A site built to hold nucleotides poses a mixed chemical problem: charged side chains and exposed backbone groups lie close to aromatic and aliphatic surfaces, and a binder has to suit them all at once. The target here is thymidylate kinase from Fervidobacterium nodosum, and the binder is a nanobody (VHH) of 118 residues.

Target sequence: MFVSFEGIDGCGKSTQVNLLVNYLEEKGIPYIKVREPGGTHLGEKIRELLITQEMCARSELLLFLASRAQLVESVIKPALKNGKIVIADRFAHSSVAYQGCGRELGPETVKILNDFATDKTYPDIVFYIDVPVNVAMERMKNQHKDRIEKEGKEFWESIRNCYLKMAKENENFVIIDGTRTIEEIHREIVKVFNAYL

Starting nanobody: EVQLVESGGRLVRTGGSLRLSCAASGSTYDIDIMGWFRQAPGKEREVVALIGILFRIIWHADFVKGRFTISRDNAKNTVYLQMNSLKPEDTAVYYCAAYDDEEEYTYWGQGTQVTVSS

Predicted complex (target, then binder):
């Protein structure tokens, strides 16, 4: 079973990934956790290029896709074949949201390129952790009293709307209310995960 | 750990220009977003500009659009804020921030004072 976690920055995604990993460890269920870009020797070189080099938006996307193709062939497919749960902290749908919508490369174009790059290997479940942008920004400030002004919302509003559209169009998306408590979210994720297991 | 060091804040006249720098060091591999915030006396800290590191999305607050530009020297892992057409209202302590989405944690610099005189 292949599971991914998606959401805008500050949605609480990584906390929930770690809680699911801890659950699998307590149950003795074999798993791997992957993240992008990276996770292979080639992918780590690509991540370094993405961080250190100037490039256009198309080059950026193609480098992400190259890392993704290698990760699928070298890590994800072998793990699935060996009966391991694959947990991805972001995957192909992040490129649709961030590069397709956020960088304005076109979400439909990115979907086509993902089909090629992943060899149509996609998660069985996508946990989309949905938060209002102002909530995500408040969490990222890491300050109790500070409220984000309405400025900055536009940075993520296009991305969030893109995720919500994907969730409407894809039956494997599970929308999670990211404003609930960490424990409530985790219990819901485990409930859905176990129904697929 | 990530450490952020701001520099370049000083006194300038109205209409002047200033460039702020923020050098990031330490375990910066997982930083997803960097940006500039500011805090004037008696006011809340507010976002000025943001830049995505891997996804490379750039954003500026409406109150600085056309005057301020965020940029990054990728090789030096340094983020800049070019500030033009400065106004007395831009007087504030300017903070560099870096967000690690995996750790869900924000690192802050010490701040650099910008003062715009009439």
């Amino acid at each position: 079973m292949f599971v991914s976690f998606e959401g805008i920055d500050g949605c609480g995604k990584s906390t929930q990934v770690n809680l699911l990993v801890n659950y699998l460890e307590e149950k003795g269920i074999p798993y791997i956790k992957v993240r992008e870009p990276g996770g292979t020797h080639l992918g780590e070189k690509i991540r370094e290029l993405l961080i250190t080099q100037e490039m256009c938006a198309r080059s950026e996307l193609l480098l992400f896709l190259a890392s993704r193709a290698q990760l699928v062939e070298s890590v994800i497919k072998p793990a699935l074949k060996n009966g391991k749960i694959v947990i991805a902290d972001r995957f192909a749908h992040s490129s649709v949201a961030y590069q397709g919508c956020g960088r304005e490369l076109g979400p439909e174009t990115v979907k086509i390129l993902n089909d090629f790059a992943t060899d149509k290997t996609y998660p069985d479940i996508v946990f989309y952790i949905d938060v209002p942008v102002n909530v995500a920004m408040e969490r990222m400030k890491n300050q109790h009293k500070d409220r984000i002004e309405k400025e900055g919302k536009e940075f993520w509003e296009s991305i969030r709307n893109c995720y919500l559209k994907m969730a409407k169009e894809n039956e494997n998306f599970v929308i999670i209310d990211g404003t609930r408590t960490i424990e409530e979210i985790h219990r819901e994720i485990v409930k859905v995960f176990n129904a697929y297991l | 750990e990530v450490q952020l060091v701001e520099s370049g804040g000083r006194l300038v006249r109205t209409g002047g220009s200033l460039r702020l720098s923020c050098a990031a060091s330490g375990s910066t591999y997982d930083i997803d977003i960097m940006g500039w915030f500011r805090q004037a006396p008696g006011k809340e800290r507010e976002v000025v500009a943001l830049i995505g590191i891997l996804f490379r999305i750039i954003w500026h607050a409406d109150f600085v659009k056309g005057r301020f530009t965020i940029s990054r020297d990728n090789a030096k892992n340094t983020v800049y804020l070019q500030m033009n057409s400065l106004k007395p209202e831009d007087t504030a302590v300017y903070y560099c921030a870096a967000y690690d989405d995996e750790e869900e944690y924000t690192y802050w610099g010490q701040g650099t004072q910008v003062t715009v005189s009439s």

Every structure and outcome described here is a computed prediction, with no binding measurements behind it. Residues are numbered sequentially along each chain, without an antibody numbering scheme. Each round applies one or more changes to the reference, meaning the best nanobody so far.

Q: Round 1 changes all three binding loops, or CDRs, with I33V/L54F/I57G/E102L. How does the design fare?

A: It ranks far lower, and the starting design remains the reference. Originally, binder I33, L54 and I57 rest against target residues including W156, P37 and F155, respectively, while binder E102 forms a salt bridge with target R35. The variant cannot be placed reliably on the target, so its contacts are unknown and no single change can be blamed.

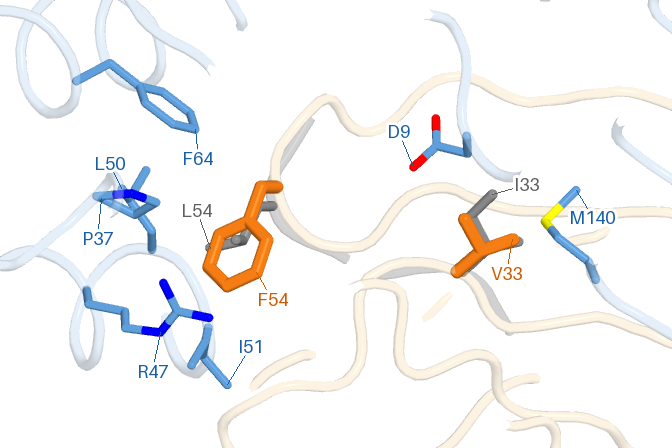
L54F and I33V are shown near target D9, P37, R47, F64 and M140, with old side chains gray, new ones orange and target residues blue. Only one of the repeated predictions is pictured each time, with dashes for its possible hydrogen bonds; the text follows the consensus of the predictions, so the two can differ.

Q: What happens when round 2 makes the CDR2 change I57G alone?

A: The design ranks slightly higher and becomes the reference. Isoleucine lies against target G102, R103 and F155, whereas glycine only grazes target F155 and W156. Losing contact is an unlikely benefit in itself, but isoleucine branches close to the backbone, and removing it may let the loop settle more comfortably.

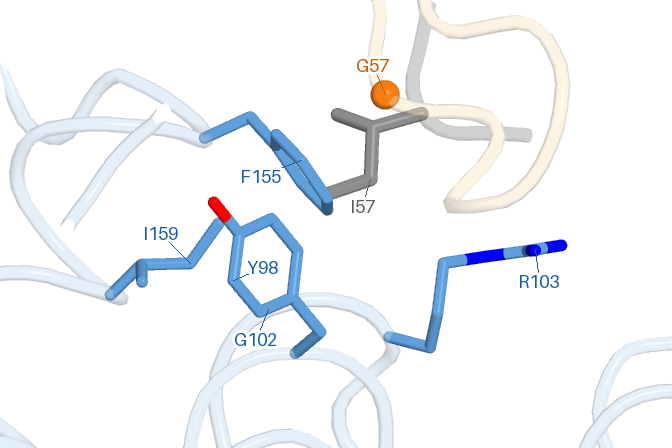
I57G is shown with target G102, R103 and F155.

Q: Round 3 introduces Y105K in CDR3. What does trading a ring for a positive charge do?

A: It slightly outperforms the reference in silico and is carried forward. Neither residue has a lasting contact with the target. Binder F55 regains a contact with target Q99, but the interface offers no direct explanation.

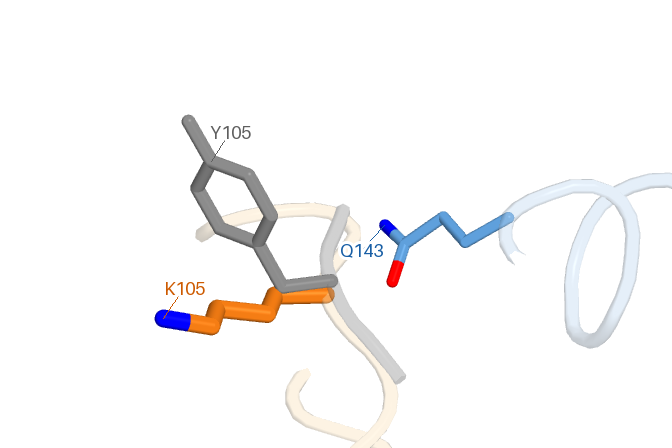
Y105K is shown with target Q143.

Q: How does Y29K/W59N, in CDR1 and CDR2, perform in round 4?

A: It ranks about level with the reference and is not kept. Binder Y29 hydrogen bonds to target E44 and lies along target R47, E48 and I51, a patch that lysine hardly reaches. Meanwhile, N59 trades tryptophan's packing against target M137 for hydrogen bonds to the backbone of target G152, E154 and F155. A loss in one loop may offset a gain in the other.

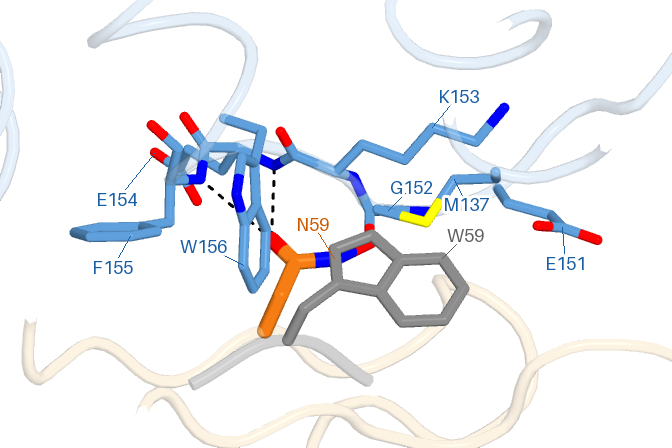
W59N is shown with target M137 and the stretch from E151 to W156.

Q: Round 5 tries Y29Q by itself. What is the effect?

A: The change is expected to reduce affinity, so tyrosine stays. Q29 makes a backbone hydrogen bond to target R47 but gives up the ring's packing and the hydrogen bonds to target E44. Although glutamine is polar, it probably cannot replace a broad, flat surface tipped with a hydroxyl.

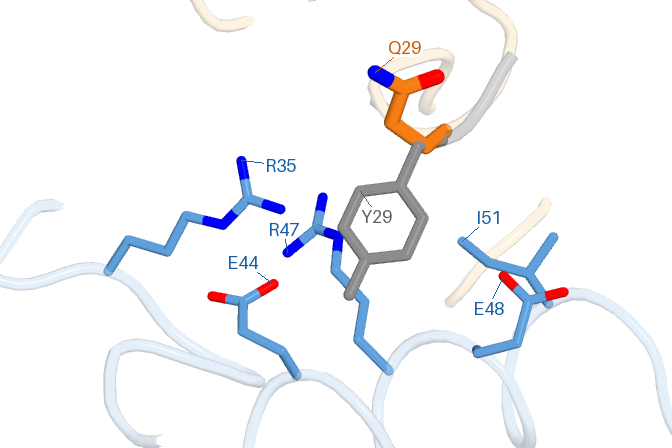
Y29Q is shown with target E44, R47, E48 and I51.

Q: What follows from lengthening an acidic CDR3 side chain with D101E in round 6?

A: The ranking is essentially unchanged, and the reference keeps D101. Either acid forms salt bridges with target K13 and R90, hydrogen bonds to the backbone of target G10, and sits near the like charge of target D9. This pocket appears to have room for the extra methylene.

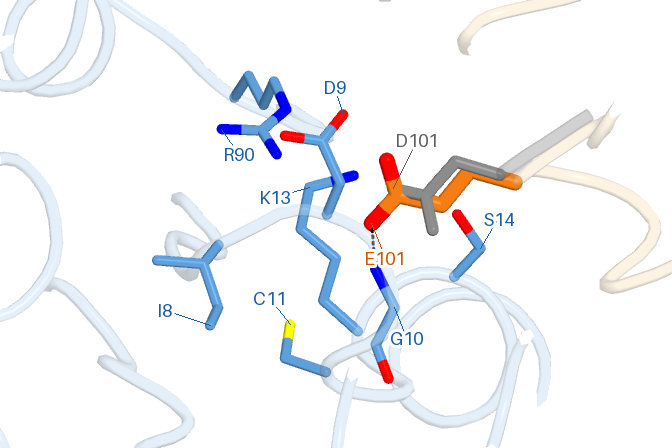
D101E is shown with target D9, G10, K13 and R90.

Q: Round 7 combines CDR1 and CDR2 changes in D30Q/L54W. Where does it rank?

A: It ranks lower and is set aside. Binder D30 pairs with target R35 and R47, while neutral glutamine only brushes R47. Tryptophan at 54 covers the same target residues as leucine: P37, R47, L50 and I51. The lost salt bridges are a plausible cause, though the larger ring may also contribute.

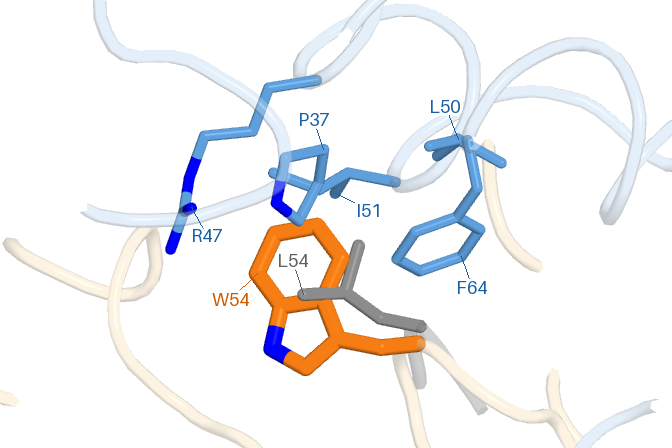
L54W is shown with target P37, R47, L50 and I51.

Q: What does the nonpolar replacement K105L do in round 8?

A: It underperforms in silico, so lysine remains. Leucine, like lysine, finds no steady partner on the target, and the contacts leave the result unexplained. Since lysine ranks above both tyrosine and leucine, this position may prefer a side chain that is comfortable in water.

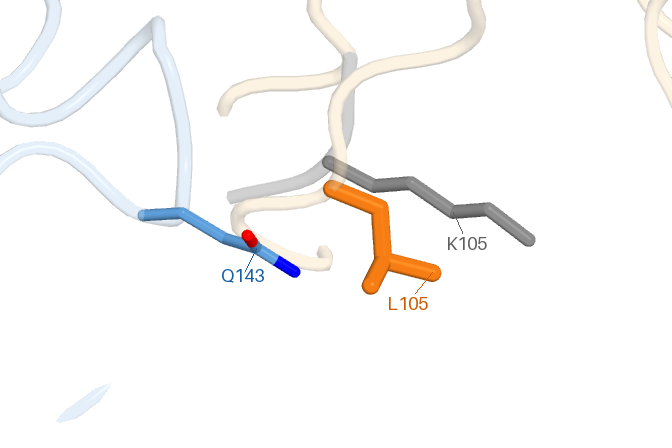
K105L is shown with target Q143.

Q: Round 9 spreads I33V/G52R/F55Y/Y99F across the three loops. What is the outcome?

A: The set is expected to enhance affinity slightly, and it becomes the reference. Where glycine has no stable contact, binder R52 forms a salt bridge with target D9 and leans on target W156, although it also approaches positively charged target R90. Binder Y55 stays against target F64, Y98 and Q99, and its backbone hydrogen bonds to target E60 and R103. Binder V33 and F99 keep their predecessors' partners. The new charge pair may help, but its effect is not isolated.

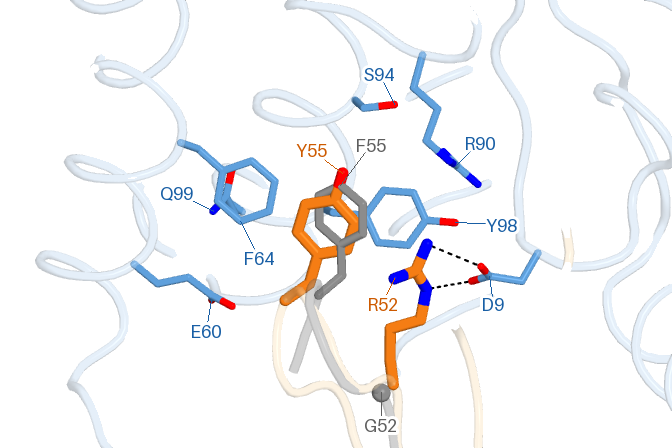
F55Y and G52R are shown with target D9, E60, F64, R90 and Y98.

Q: In round 10, what comes of V33L/R52G/Y55F/F99Y?

A: The design ranks lower, and the reference stands. Three of the previous changes are reversed, removing the salt bridge to target D9 and the backbone hydrogen bonds from binder position 55. Leucine at 33 touches the same target residues as valine. The lost polar contacts could explain the drop, but a cost from leucine cannot be excluded.

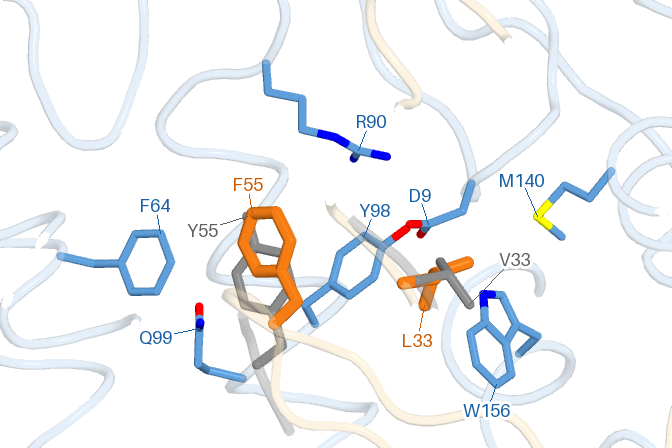
Y55F and V33L are shown with target D9, F64, Y98, M140 and W156.

Q: How does the nanobody respond to Y29Q/I58V in round 11?

A: This pair is expected to reduce affinity and is discarded. Binder Y29 now rests on target I51, and glutamine exchanges that contact for a backbone hydrogen bond to target R47. In CDR2, either residue at 58 only skims target F155. Given round 5, Y29Q is the likelier cause.

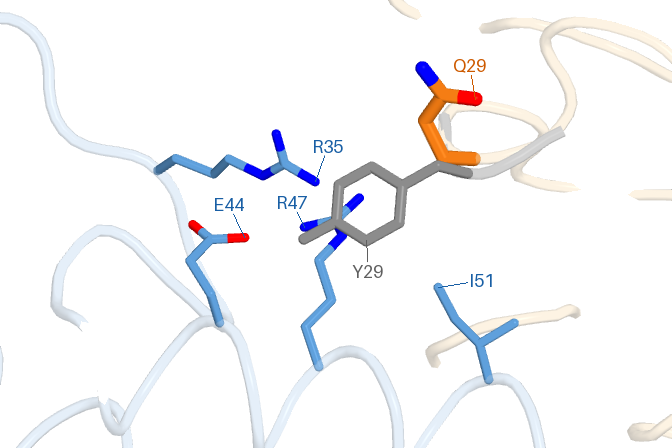
Y29Q is shown with target R35, E44, R47 and I51.

Q: Round 12 redistributes aromatic side chains with D32Y/Y55L/W59Y/F99S. How does it compare?

A: It underperforms by a wide margin in silico and is dropped. In the reference, binder D32 sits near target D9, while binder Y55, W59 and F99 cover surfaces around target F64, W156 and M140, respectively. No dependable arrangement emerges for the variant. Shrinking three packing residues while enlarging position 32 may disturb the fit, but their effects cannot be separated.

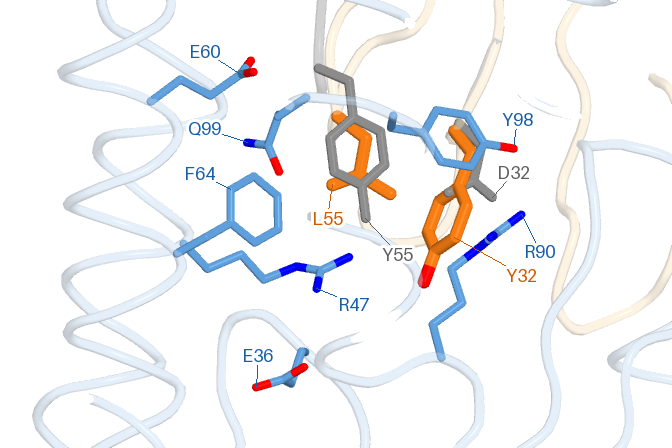
Y55L and D32Y are shown with target R47, E60, F64, R90 and Y98.

Q: What is the effect of R52N/Y55F/F99Y/D101E in round 13?

A: Predicted affinity stays about the same, and the reference is retained. Binder N52 replaces arginine's salt bridge to target D9 with a hydrogen bond and still touches target W156. Binder F55 and Y99 preserve their packing, and E101 pairs with target K13 and R90. Comparison with round 10 suggests that a neutral partner for target D9 can suffice, though those designs also differ elsewhere.

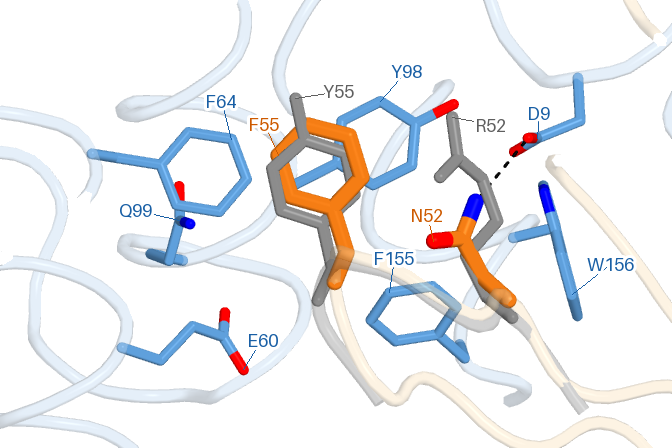
Y55F and R52N are shown with target D9, F64, Y98, Q99 and W156.

Q: Round 14 applies V33N/L50I/Y55F/W59R to CDR1 and CDR2. What happens?

A: The variant ranks far lower and goes no further. Binder N33 hydrogen bonds to target D9 but loses valine's packing against target M140 and W156, and binder I50 also loses W156. Binder R59 keeps tryptophan's partners and pairs with target E149, but lies near the like charge of target K153. Binder F55 stays in its pocket. Thinner nonpolar cover around target W156 may be part of the cost.

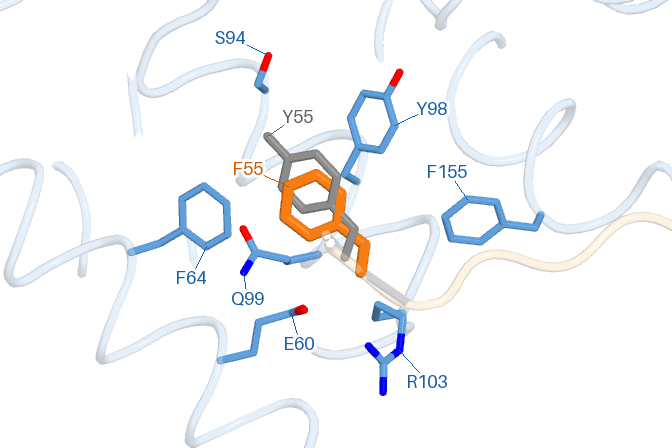
Y55F is shown with target E60, F64, Y98, Q99 and R103.

Q: What does exchanging one positive CDR2 residue for another, R56K, do in round 15?

A: It is expected to reduce affinity, so arginine stays. Binder R56 hydrogen bonds to the backbone of target L50 and Q53, lies against target M55, and forms a salt bridge with target E60. Lysine keeps the bond to target L50 and still touches E60, but loses the other interactions. Arginine's flat guanidinium group donates hydrogen bonds across a wider span, which probably suits these separated acceptors.

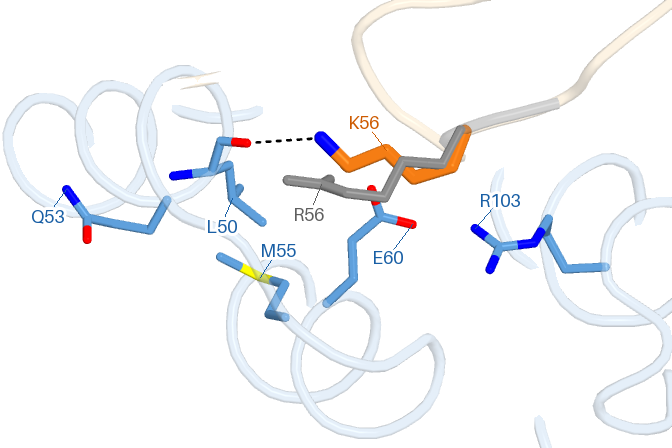
R56K is shown with target L50, Q53, M55 and E60.

Q: Round 16 alters CDR2 and CDR3 with Y55P/F99Y/D101E/E103L. Where does this land?

A: It roughly matches the reference in silico and is not adopted. Proline lacks tyrosine's backbone hydrogen bonds yet still meets target F64, Y98 and Q99. Binder Y99 stays against target M140, binder E101 keeps the salt bridge to target K13, and neither residue at 103 has a steady partner. In this combination, an aromatic ring at 55 appears dispensable.

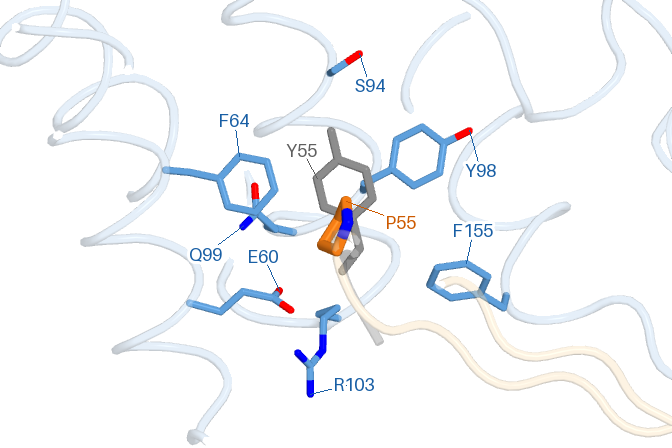
Y55P is shown with target F64, Y98 and Q99.

Q: How do the shorter side chains of L50V/E104S, in CDR2 and CDR3, fare in round 17?

A: They rank lower, and neither is kept. Binder L50 spans target M137 and W156, whereas valine reaches only W156. Binder E104 lies against target G12 and hydrogen bonds to target T15, while serine makes only glancing contact. Lost reach at either position could account for the result.

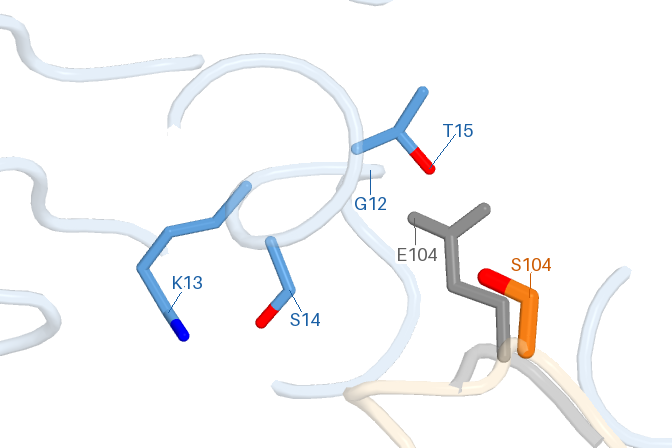
E104S is shown with target G12, K13, S14 and T15.

Q: Round 18 places D32S/G57L in CDR1 and CDR2. What is the result?

A: The pair outperforms the reference in silico and is carried forward. Serine turns a like-charge encounter with target D9 into a hydrogen bond. Leucine settles against target G102, R103 and F155, a patch that glycine leaves mostly bare. Isoleucine reaches the same patch in the starting design, but leucine branches farther from the backbone and may fit more easily. Either change, or both, could supply the gain.

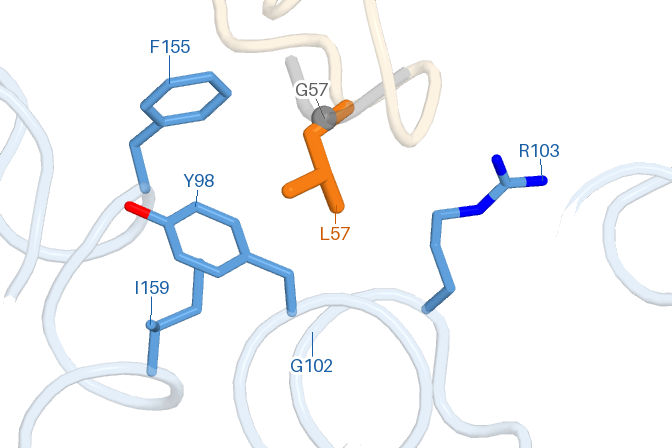
G57L is shown with target G102, R103, F155 and I159.

Q: What happens when round 19 puts a long, neutral side chain into CDR2 with R56M?

A: The design ranks lower, leaving the reference in place. Methionine nestles against target M55, C56, A57, E60 and R103, but cannot reproduce arginine's salt bridge to E60 or its hydrogen bonds to the target backbone. Together with R56K, this suggests that neither packing nor charge alone replaces arginine's geometry.

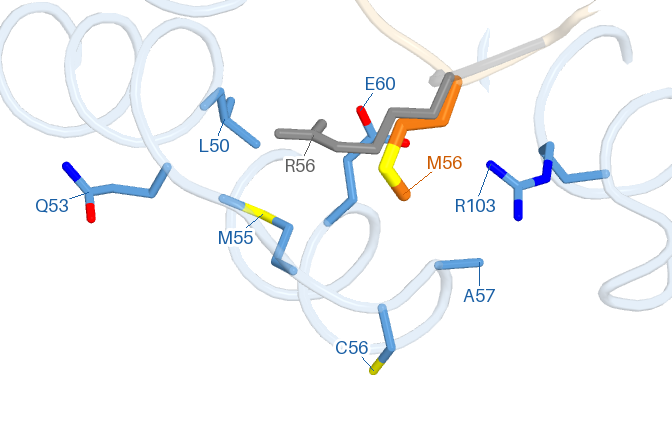
R56M is shown with target Q53, M55, C56, A57, E60 and R103.

The best design overall comes from round 18. It differs from the start by D32S/I33V/G52R/F55Y/I57L/Y99F/Y105K, ranks far higher than the start, and has a confidently predicted interface.

Final nanobody: EVQLVESGGRLVRTGGSLRLSCAASGSTYDISVMGWFRQAPGKEREVVALIRILYRLIWHADFVKGRFTISRDNAKNTVYLQMNSLKPEDTAVYYCAAFDDEEEKTYWGQGTQVTVSS

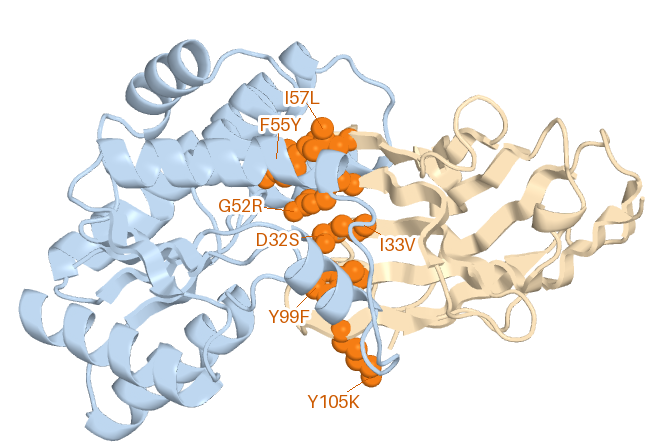
The final complex is shown with the target pale blue, the binder pale orange and side chains that differ from the start as orange spheres.

The predictions favor a binder whose CDR2 combines precise polar contacts with nonpolar packing. The clearest preference is arginine at 56, facing target E60 and the nearby backbone. Around it, binder L54 and L57 cover target P37 and F155, respectively, while position 55 meets target F64 and Y98 and accepts tyrosine, phenylalanine or, in one combination, proline. Binder V33, L50, W59 and F99 supply nonpolar surface for target M137, M140, F155 and W156.

Elsewhere, the predictions favor tyrosine at binder position 29, against target E44 and R47, and hydrogen bond donors at 32 and 52, facing target D9. Acids suit binder position 30 near target R35, position 101 near target K13 and R90, where either length serves, and position 104 near target T15. Lysine is preferred at 105 despite having no steady contact.

The single changes to avoid are Y29Q, R56K, R56M and K105L. With less certainty, because the evidence comes from combined changes, the predictions also disfavor neutralizing binder D30 or E104 and replacing several nonpolar contact residues at once with smaller or more polar ones.